Biochemist: An arginine on a strand of the target, 3-aminobutyryl-CoA ammonia lyase from Clostridium, meets two tyrosine hydroxyls and a glutamate from our antibody Fv.

Target: MAFVKPEKNYETMIRVRLSSGDAHYAGELVNGSHAIELMGDAATELMIMHDGNEGQCIGYDTIQFTAPMYAGDFLEVAARIIGIEGNKRKVQCRAFKIATNARIKEQDSAVDVLETPVMTSEAIATYVVPEK

Starting Fv: VH: DVQLQESGPSLVKPSQTLSLTCSVTGDSISSDYWSWIRKFPGNRLEYMGYVFGRGYTFYNPSLKSRISITRDTSKNQYYLDLNSVTTEDTATYYCANEDLDYWGQGTLVTVSA VL: DIVLTQSPATLSVTPGNSVSLSCRASQSINDLLHWYQQKSHESPRLLIKYATTRESGIPSRFRGRGRGTRFRLSINSVETEDFGMYFCQQFKPSLYTFGGGTKLEIK

Modelled complex:
Amino acid sequence: MAFVKPEKNYETMIRVRLSSGDAHYAGELVNGSHAIELMGDAATELMIMHDGNEGQCIGYDTIQFTAPMYAGDFLEVAARIIGIEGNKRKVQCRAFKIATNARIKEQDSAVDVLETPVMTSEAIATYVVPEK
Amino acid sequence: DVQLQESGPSLVKPSQTLSLTCSVTGDSISSDYWSWIRKFPGNRLEYMGYVFGRGYTFYNPSLKSRISITRDTSKNQYYLDLNSVTTEDTATYYCANEDLDYWGQGTLVTVSA
Amino acid sequence: DIVLTQSPATLSVTPGNSVSLSCRASQSINDLLHWYQQKSHESPRLLIKYATTRESGIPSRFRGRGRGTRFRLSINSVETEDFGMYFCQQFKPSLYTFGGGTKLEIK
């Protein structure tokens, strides 16, 4: 058996703002594992929309972290099904930073809205759903 | 079925901007990732980048300072701009979806003085 | 960048015979590899996804195998329509790369 592309594109996106509670490292840096958690949320919504079931992630084929994330950043996290084999789905996930603190002295609330969103992470995961 | 077609000039002078259009039929460009790829003389293929969603992009780092990929969902078209071209940018340019299972016919662009 | 090395560069074959094309990755890419065919004056056509999955409409004489760093594309009983270029392509994040190609030509 082999993976095939779904006949209809199935994709979803969630938008979040990272809180100071998400930052566990110096400089308000948010751990990459939180991006994985958010990707799981997007992928689970996608499984619900496609299969009517949350499914279960059985592993990641690849995970890459391509830019840092900080408390206060706004992210959009996208997921789509790129392959189906029986009850298995390959799900591609990407997280994009769309706004970040401007880091201007004496303007703590200044925020840069990025003209081009910056991808912070990318992954391919395998999900399973009950057979029908 | 999804169909893609490239259009634009076949000859560009060095230092100018190479600008191409991809027209997409059979699907909306608002919901997928849309790519540019080029094939150099000698059969080397290079992935250039994509546009997705409300204008999210990824660019090949080797092109990052020169490349722009944009879209117009009302025309169902997306675009490639490559700045400051040299003769080394002579290639056949393809538009494709990100999965690279739908490709345009390709357009040869020659960069020559 | 992940480098894909294809061999041989050229493969001459009489129609009816079988061939095997090689693609080697500079690092493990699991099963994240596609195979494409490109005939003269045509765009690339996806043949094989995820190292082993034939794309819809691709004849069963095409078979992909491999995982990790070593991949092969086999063509049983080559037909005249099969001559052209064959490329492997990896899609492990972030940058997709292509092999240098194998030209399949009539002997």
């Amino acid at each position: 058996m082999a993976f095939v592309k779904p006949e209809k594109n199935y994709e979803t996106m969630i938008r979040v703002r990272l809180s100071s509670g998400d930052a566990h490292y110096a400089g308000e840096l948010v751990n990459g594992s939180h991006a994985i958690e958010l990707m799981g949320d997007a992928a689970t919504e996608l499984m619900i929309m496609h299969d009517g079931n949350e499914g279960q992630c059985i592993g990641y084929d690849t995970i890459q972290f391509t830019a840092p994330m900080y408390a206060g950043d706004f992210l959009e996290v996208a997921a789509r099904i790129i392959g189906i084999e029986g009850n298995k789905r390959k799900v591609q996930c990407r997280a994009f930073k769309i706004a970040t603190n401007a880091r201007i002295k004496e303007q703590d609330s200044a925020v840069d809205v990025l003209e081009t969103p910056v991808m912070t992470s990318e992954a391919i995961a395998t999900y399973v759903v009950p057979e029908k | 079925d999804v169909q893609l077609q490239e259009s634009g000039p076949s000859l560009v002078k060095p230092s100018q901007t190479l600008s191409l259009t991809c027209s997409v039929t059979g699907d909306s460009i608002s919901s997928d990732y849309w790519s540019w790829i080029r094939k150099f003389p000698g059969n080397r293929l290079e992935y250039m980048g994509y546009v997705f969603g409300r204008g999210y992009t990824f660019y090949n780092p080797s092109l990052k300072s020169r490349i722009s990929i944009t879209r117009d969902t009302s025309k169902n078209q997306y675009y490639l701009d490559l700045n400051s071209v040299t003769t080394e940018d002579t290639a056949t340019y393809y538009c494709a979806n990100e999965d690279l299972d739908y490709w345009g016919q390709g357009t040869l662009v020659t960069v020559s003085a | 960048d992940i480098v894909l090395t294809q061999s041989p560069a050229t493969l001459s074959v009489t129609p009816g015979n079988s061939v095997s094309l090689s693609c080697r990755a500079s690092q493990s890419i699991n099963d994240l590899l596609h195979w494409y065919q490109q005939k003269s004056h045509e765009s690339p056509r996806l043949l094989i996804k995820y190292a082993t999955t034939r794309e819809s409409g691709i004849p069963s004489r095409f078979r992909g195998r491999g995982r990790g760093t070593r991949f092969r594309l086999s063509i049983n009983s080559v037909e005249t329509e099969d001559f052209g270029m064959y490329f492997c392509q990896q899609f492990k994040p972030s940058l997709y790369t292509f092999g240098g190609g194998t030209k399949l030509e009539i002997k």

Structural biologist: That is R94, numbering sequentially along each chain; H: and L: mark the antibody's heavy and light chains, and target residues have no prefix. Every structure and binding outcome here is a computer prediction, not a measurement.

Biochemist: What comes of H:Y56G/H:E98D/L:Y50G?

Structural biologist: It is computed to be strongly favorable and becomes the parent. H:Y56 in CDR-H2 lies against M13, F96, I98 and P117 and hydrogen-bonds to E76; glycine only grazes F96 and P117. L:G50 gives up the tyrosine's hold on I82 and K90, while H:D98 keeps the salt bridges to R80 and R94. H:Y33 and H:Y50 now reach F96, so removing bulk may let the heavy chain settle differently, though no substitution is isolated.

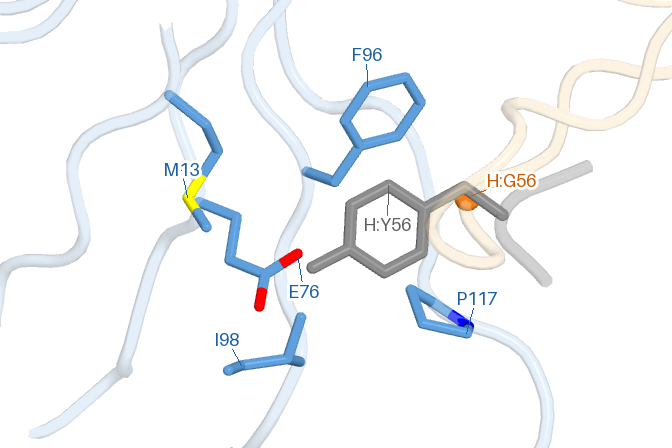
H:Y56G beside M13, E76, F96, I98 and P117, with the old side chain gray, the new one orange and target residues blue. These views use one predicted model apiece and draw its polar contacts as dashes; the description keeps to bonds found in a majority of the models.

Biochemist: And H:T57A/L:D31N/L:G50Y?

Structural biologist: That is computed to be strongly unfavorable, with no reliable pose. In the parent, H:T57 touches T116 and hydrogen-bonds to the P117 backbone, and L:D31 pairs with K90. Alanine lacks the hydroxyl and asparagine the charge, but I cannot separate their effects from the returning tyrosine's.

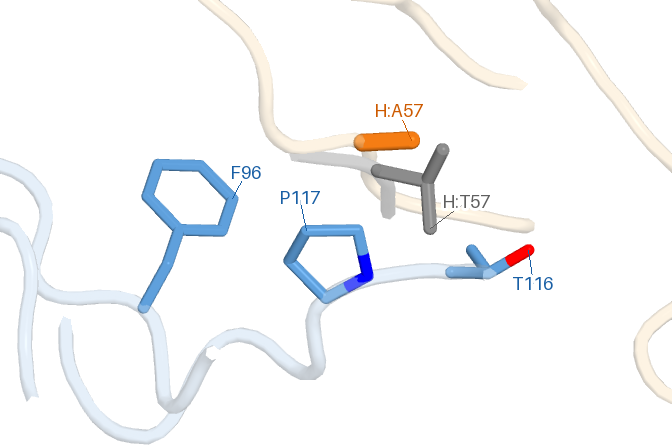
H:T57A with F96, T116 and P117.

Biochemist: What about H:D98E/L:P93T?

Structural biologist: The pair is computed to be favorable and is carried forward. Glutamate in CDR-H3 bridges R80 and R94, as aspartate does. In CDR-L3, the proline only brushes Q64 and E122, whereas threonine rests against Q64. L:L32 also gains contact with D61, so a closer light-chain fit may contribute.

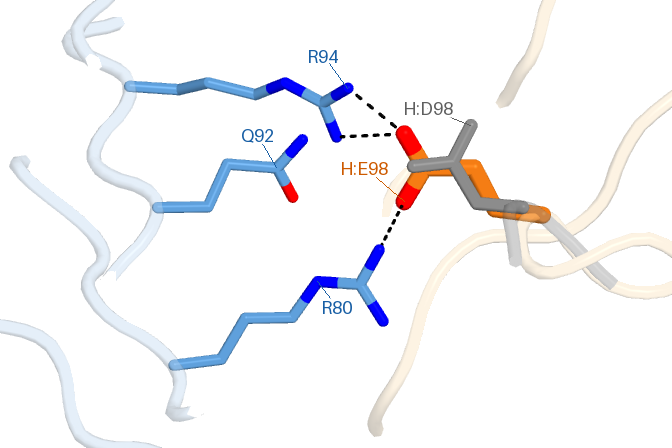
H:D98E with R80, Q92 and R94.

Biochemist: How does H:Y33M/H:G55D/H:E98Y fare?

Structural biologist: It is computed to be very unfavorable, and the model cannot place it with confidence. It removes the CDR-H1 ring lying on R80, R94 and F96 and the acid that pairs with both arginines, and puts a charge near P117. Any of these could be costly.

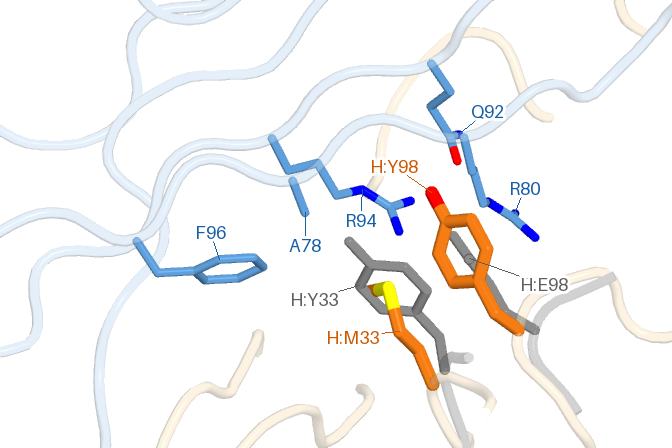
H:Y33M/H:E98Y, laid onto the parent's pose, with A78, R80, Q92, R94 and F96.

Biochemist: And H:Y33H/L:G50N?

Structural biologist: The computed effect is strongly unfavorable. Histidine hydrogen-bonds to E11 but loses the tyrosine's packing on R80, R94 and F96, and H:Y50 and H:F52 also leave F96. L:N50 gains contact with F3. I infer that the smaller, more polar ring supports the aromatic cluster poorly.

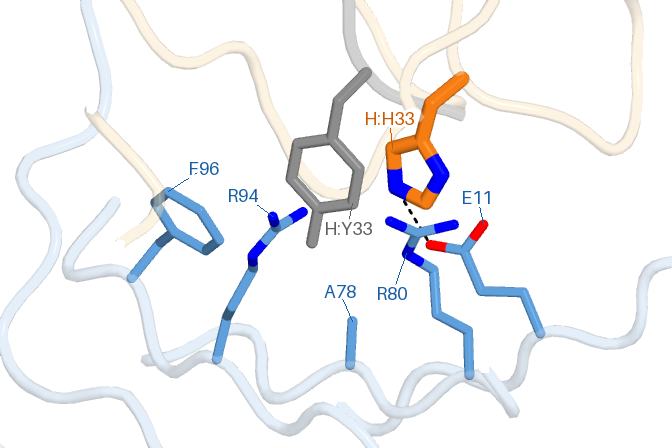
H:Y33H with E11, A78, R80, R94 and F96.

Biochemist: What does H:R54K/H:F58Y/L:D31S do?

Structural biologist: It is computed to be unfavorable. Lysine only skims M13, where arginine packs, and H:Y58 meets M119 as phenylalanine does. Serine in CDR-L1 removes a like-charge approach to D61, but also the K90 salt bridge and most contact with F3. Those losses may outweigh the relief.

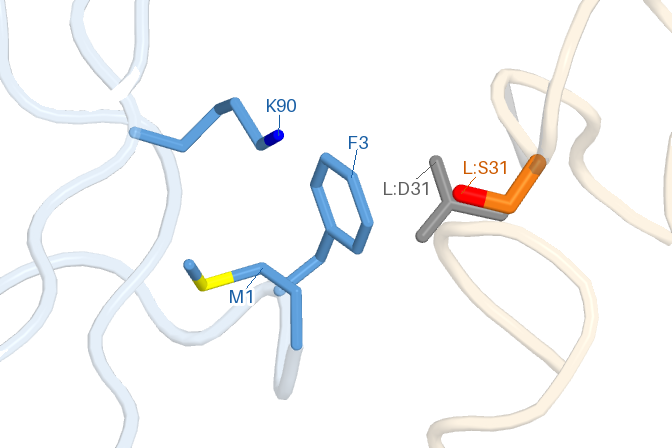
L:D31S with M1, F3 and K90.

Biochemist: And H:Y50L/H:Y59D/L:G50R?

Structural biologist: This variant is computed to be unfavorable by a wide margin. Leucine loses H:Y50's hydrogen bond to R94 and its packing on F96, and H:D59 lets go of T116. L:R50 hydrogen-bonds to the backbones of F3 and I82, yet these gains apparently do not compensate; its charge may also sit poorly against K90.

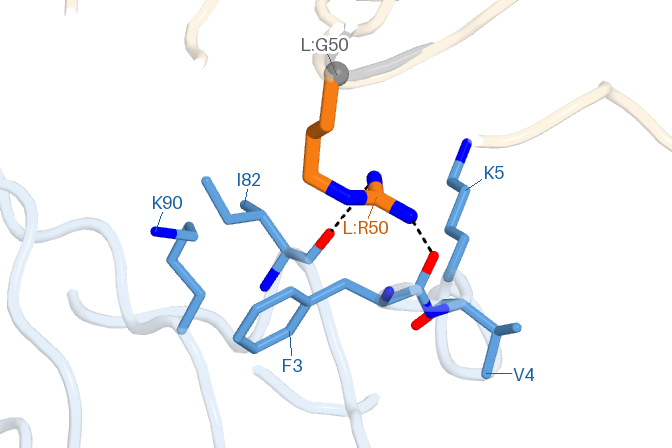
L:G50R with F3, V4, K5, I82 and K90.

Biochemist: What happens with H:Y33L/H:E98D?

Structural biologist: The combination is computed to be unfavorable. Aspartate retains its bridges to the arginines, but leucine touches only R94, abandoning R80 and F96. A flat ring probably spans these side chains better, although the shorter acid may share the cost.

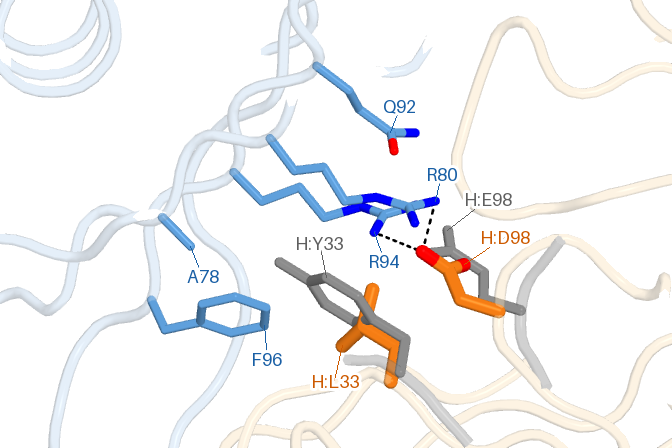
H:Y33L/H:E98D with A78, R80, Q92, R94 and F96.

Biochemist: And the reversions H:G56Y/L:T93P?

Structural biologist: Together they are computed to be strongly unfavorable. Tyrosine regains its E76 hydrogen bond and packs on F96, I98 and P117, while proline trades Q64 for T62, E122 and I124. However, H:Y33 and H:Y50 lose F96, the reverse of what accompanies H:Y56G. That suggests a large residue at H:56 keeps those rings from F96, however well it packs itself.

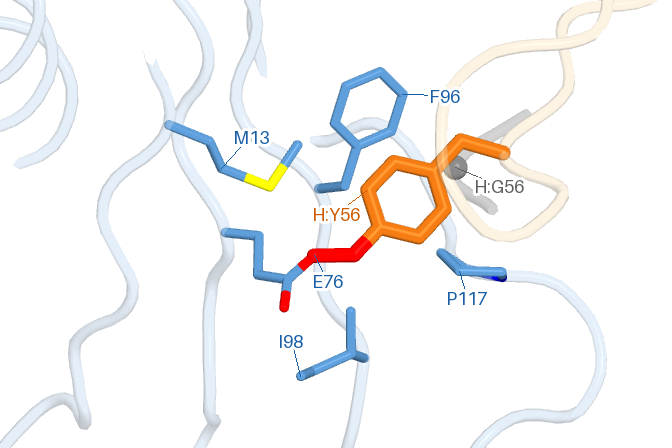
H:G56Y with M13, E76, F96, I98 and P117.

Biochemist: How about L:K49V/L:G50Y?

Structural biologist: This is computed to be favorable, making it the new parent. The framework lysine packs on F3 and hydrogen-bonds to its backbone; valine lies against K5 instead, removing a positive charge from that neighborhood. In CDR-L2, tyrosine covers F3, G83 and K90 and hydrogen-bonds to the I82 backbone, where glycine offers almost nothing. Since L:G50Y also appears in an unfavorable variant, its value may depend on its companions.

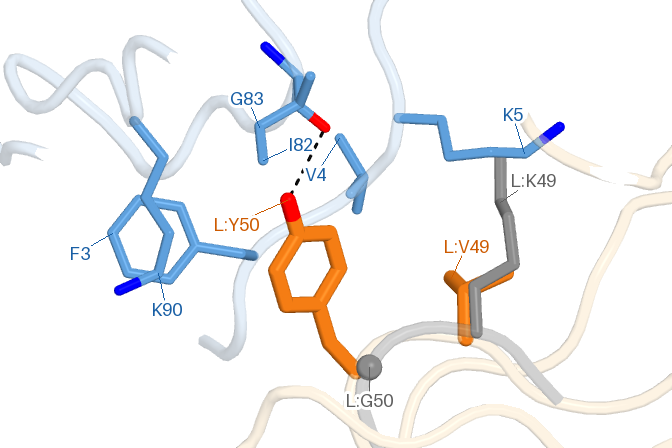
L:K49V/L:G50Y with F3, V4, K5, I82, G83 and K90.

Biochemist: And H:S31G/H:G55I/H:G56A?

Structural biologist: It is computed to be about neutral, so the parent stays. H:31 hardly meets N9 and E11 either way. Isoleucine adds packing on I98 and P117, and alanine on F96, but H:Y33 loses F96. The gains and losses may cancel.

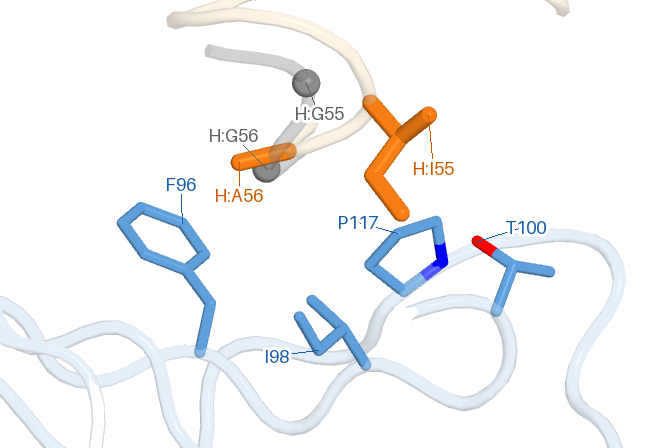
H:G55I/H:G56A with F96, I98, T100 and P117.

Biochemist: What of H:T57V/L:V49K/L:T93V?

Structural biologist: That set is computed to be unfavorable. H:V57 keeps T116 and the main-chain bond to P117, but loses the hydroxyl's bond to P117 and the main-chain bond to M119. L:K49 scarcely reaches K5, and L:E55 loses its bridge to K5, though H:D99 gains one. L:V93 still packs on Q64, so I suspect the other two substitutions more.

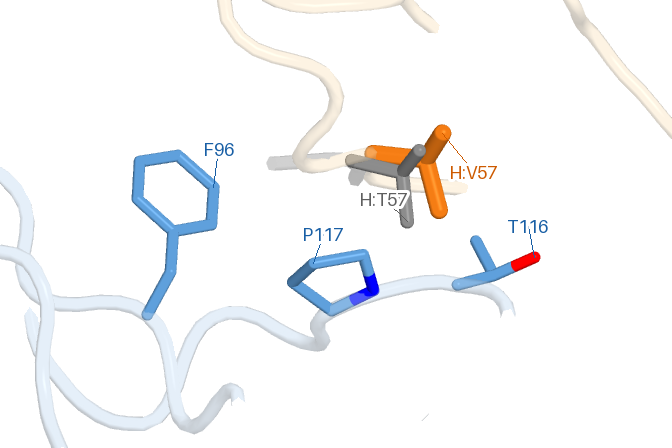
H:T57V with F96, T116 and P117.

Biochemist: And H:D99Y/L:S94H?

Structural biologist: The result is computed to be unfavorable. Tyrosine swaps the R80 salt bridge for packing on K5 and I82 and a bond to the I82 backbone. Histidine keeps serine's hydrogen bonding to E122 and touches M119, but drops the bond to R94, as does H:Y50. Polar pairing with the arginines seems worth more than the added packing.

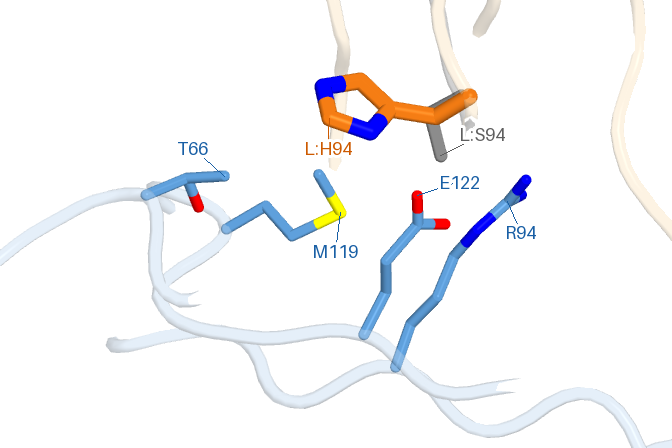
L:S94H with T66, R94, M119 and E122.

Biochemist: What does H:Y50L/H:Y59H/L:S94R give?

Structural biologist: It is computed to be very unfavorable. Neither H:L50 nor H:H59 keeps steady contact, forfeiting the tyrosines' hold on R94, F96 and T116. L:R94 forms a salt bridge with E122 but brings positive charge close to the target's R94, which serine hydrogen-bonds. Repulsion plausibly compounds the lost packing.

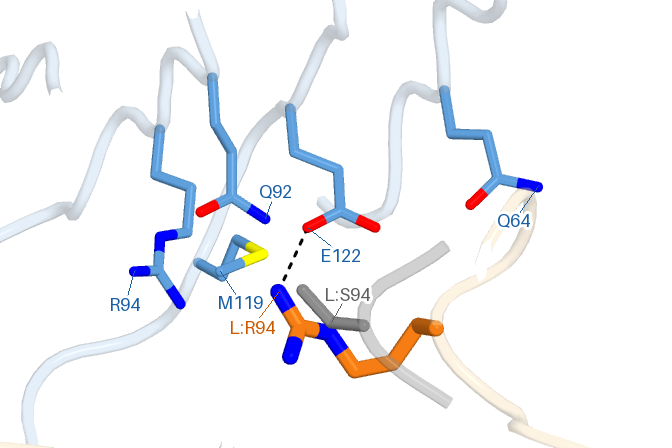
L:S94R with Q64, Q92, R94, M119 and E122.

Biochemist: And L:D31Y/L:F91I?

Structural biologist: A large unfavorable change is computed. Tyrosine packs on F3 and K90 and hydrogen-bonds to D61 and K90, but the salt bridge disappears, and L:N30 and L:L32 lose D61. L:91 only grazes the target with either side chain. The lost charge may matter, or the phenylalanine may support the loops; the contacts do not settle it.

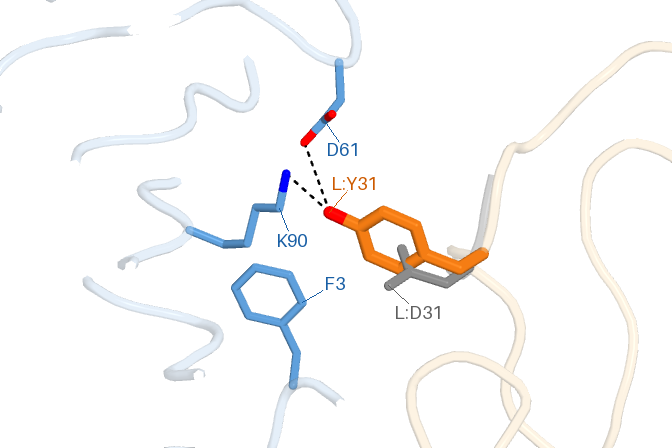
L:D31Y with F3, D61 and K90.

Biochemist: Which design is best overall?

Structural biologist: The one differing from the start by H:Y56G/L:K49V/L:P93T. It has a confidently modelled interface and is computed to be far more favorable than the starting Fv.

Final Fv: VH: DVQLQESGPSLVKPSQTLSLTCSVTGDSISSDYWSWIRKFPGNRLEYMGYVFGRGGTFYNPSLKSRISITRDTSKNQYYLDLNSVTTEDTATYYCANEDLDYWGQGTLVTVSA VL: DIVLTQSPATLSVTPGNSVSLSCRASQSINDLLHWYQQKSHESPRLLIVYATTRESGIPSRFRGRGRGTRFRLSINSVETEDFGMYFCQQFKTSLYTFGGGTKLEIK

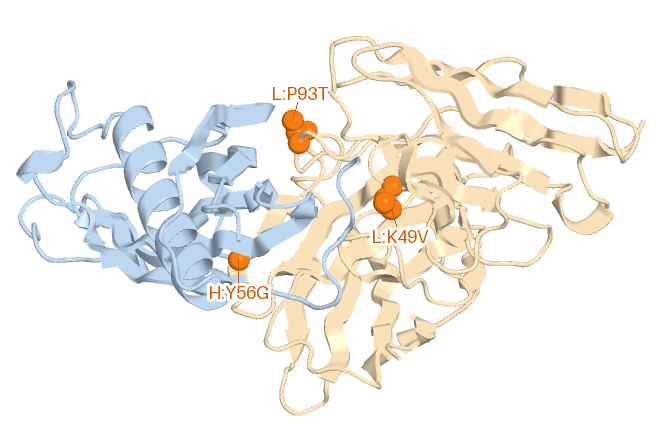
The whole final complex, with the target pale blue, the binder pale orange and side chains that differ from the start as orange spheres.

Biochemist: So what does this target want from a binder?

Structural biologist: The predictions favor aromatic rings and acids around R80, R94 and F96: tyrosines at H:33 and H:50, glutamate at H:98 and aspartate at H:99. They favor a small residue at H:56, apparently leaving room at F96, and threonine at H:57 to bond to the P117 backbone. On the light chain, they favor aspartate at L:31 for K90, a small hydroxyl at L:94 between R94 and E122, threonine at L:93 against Q64, and valine at L:49 paired with tyrosine at L:50 over K5, F3 and K90.

They disfavor a bulky ring at H:56, replacing the central tyrosines, trading salt bridges for packing, and positive charge beside R94. Because the substitutions always come in groups, each single-position preference remains an inference.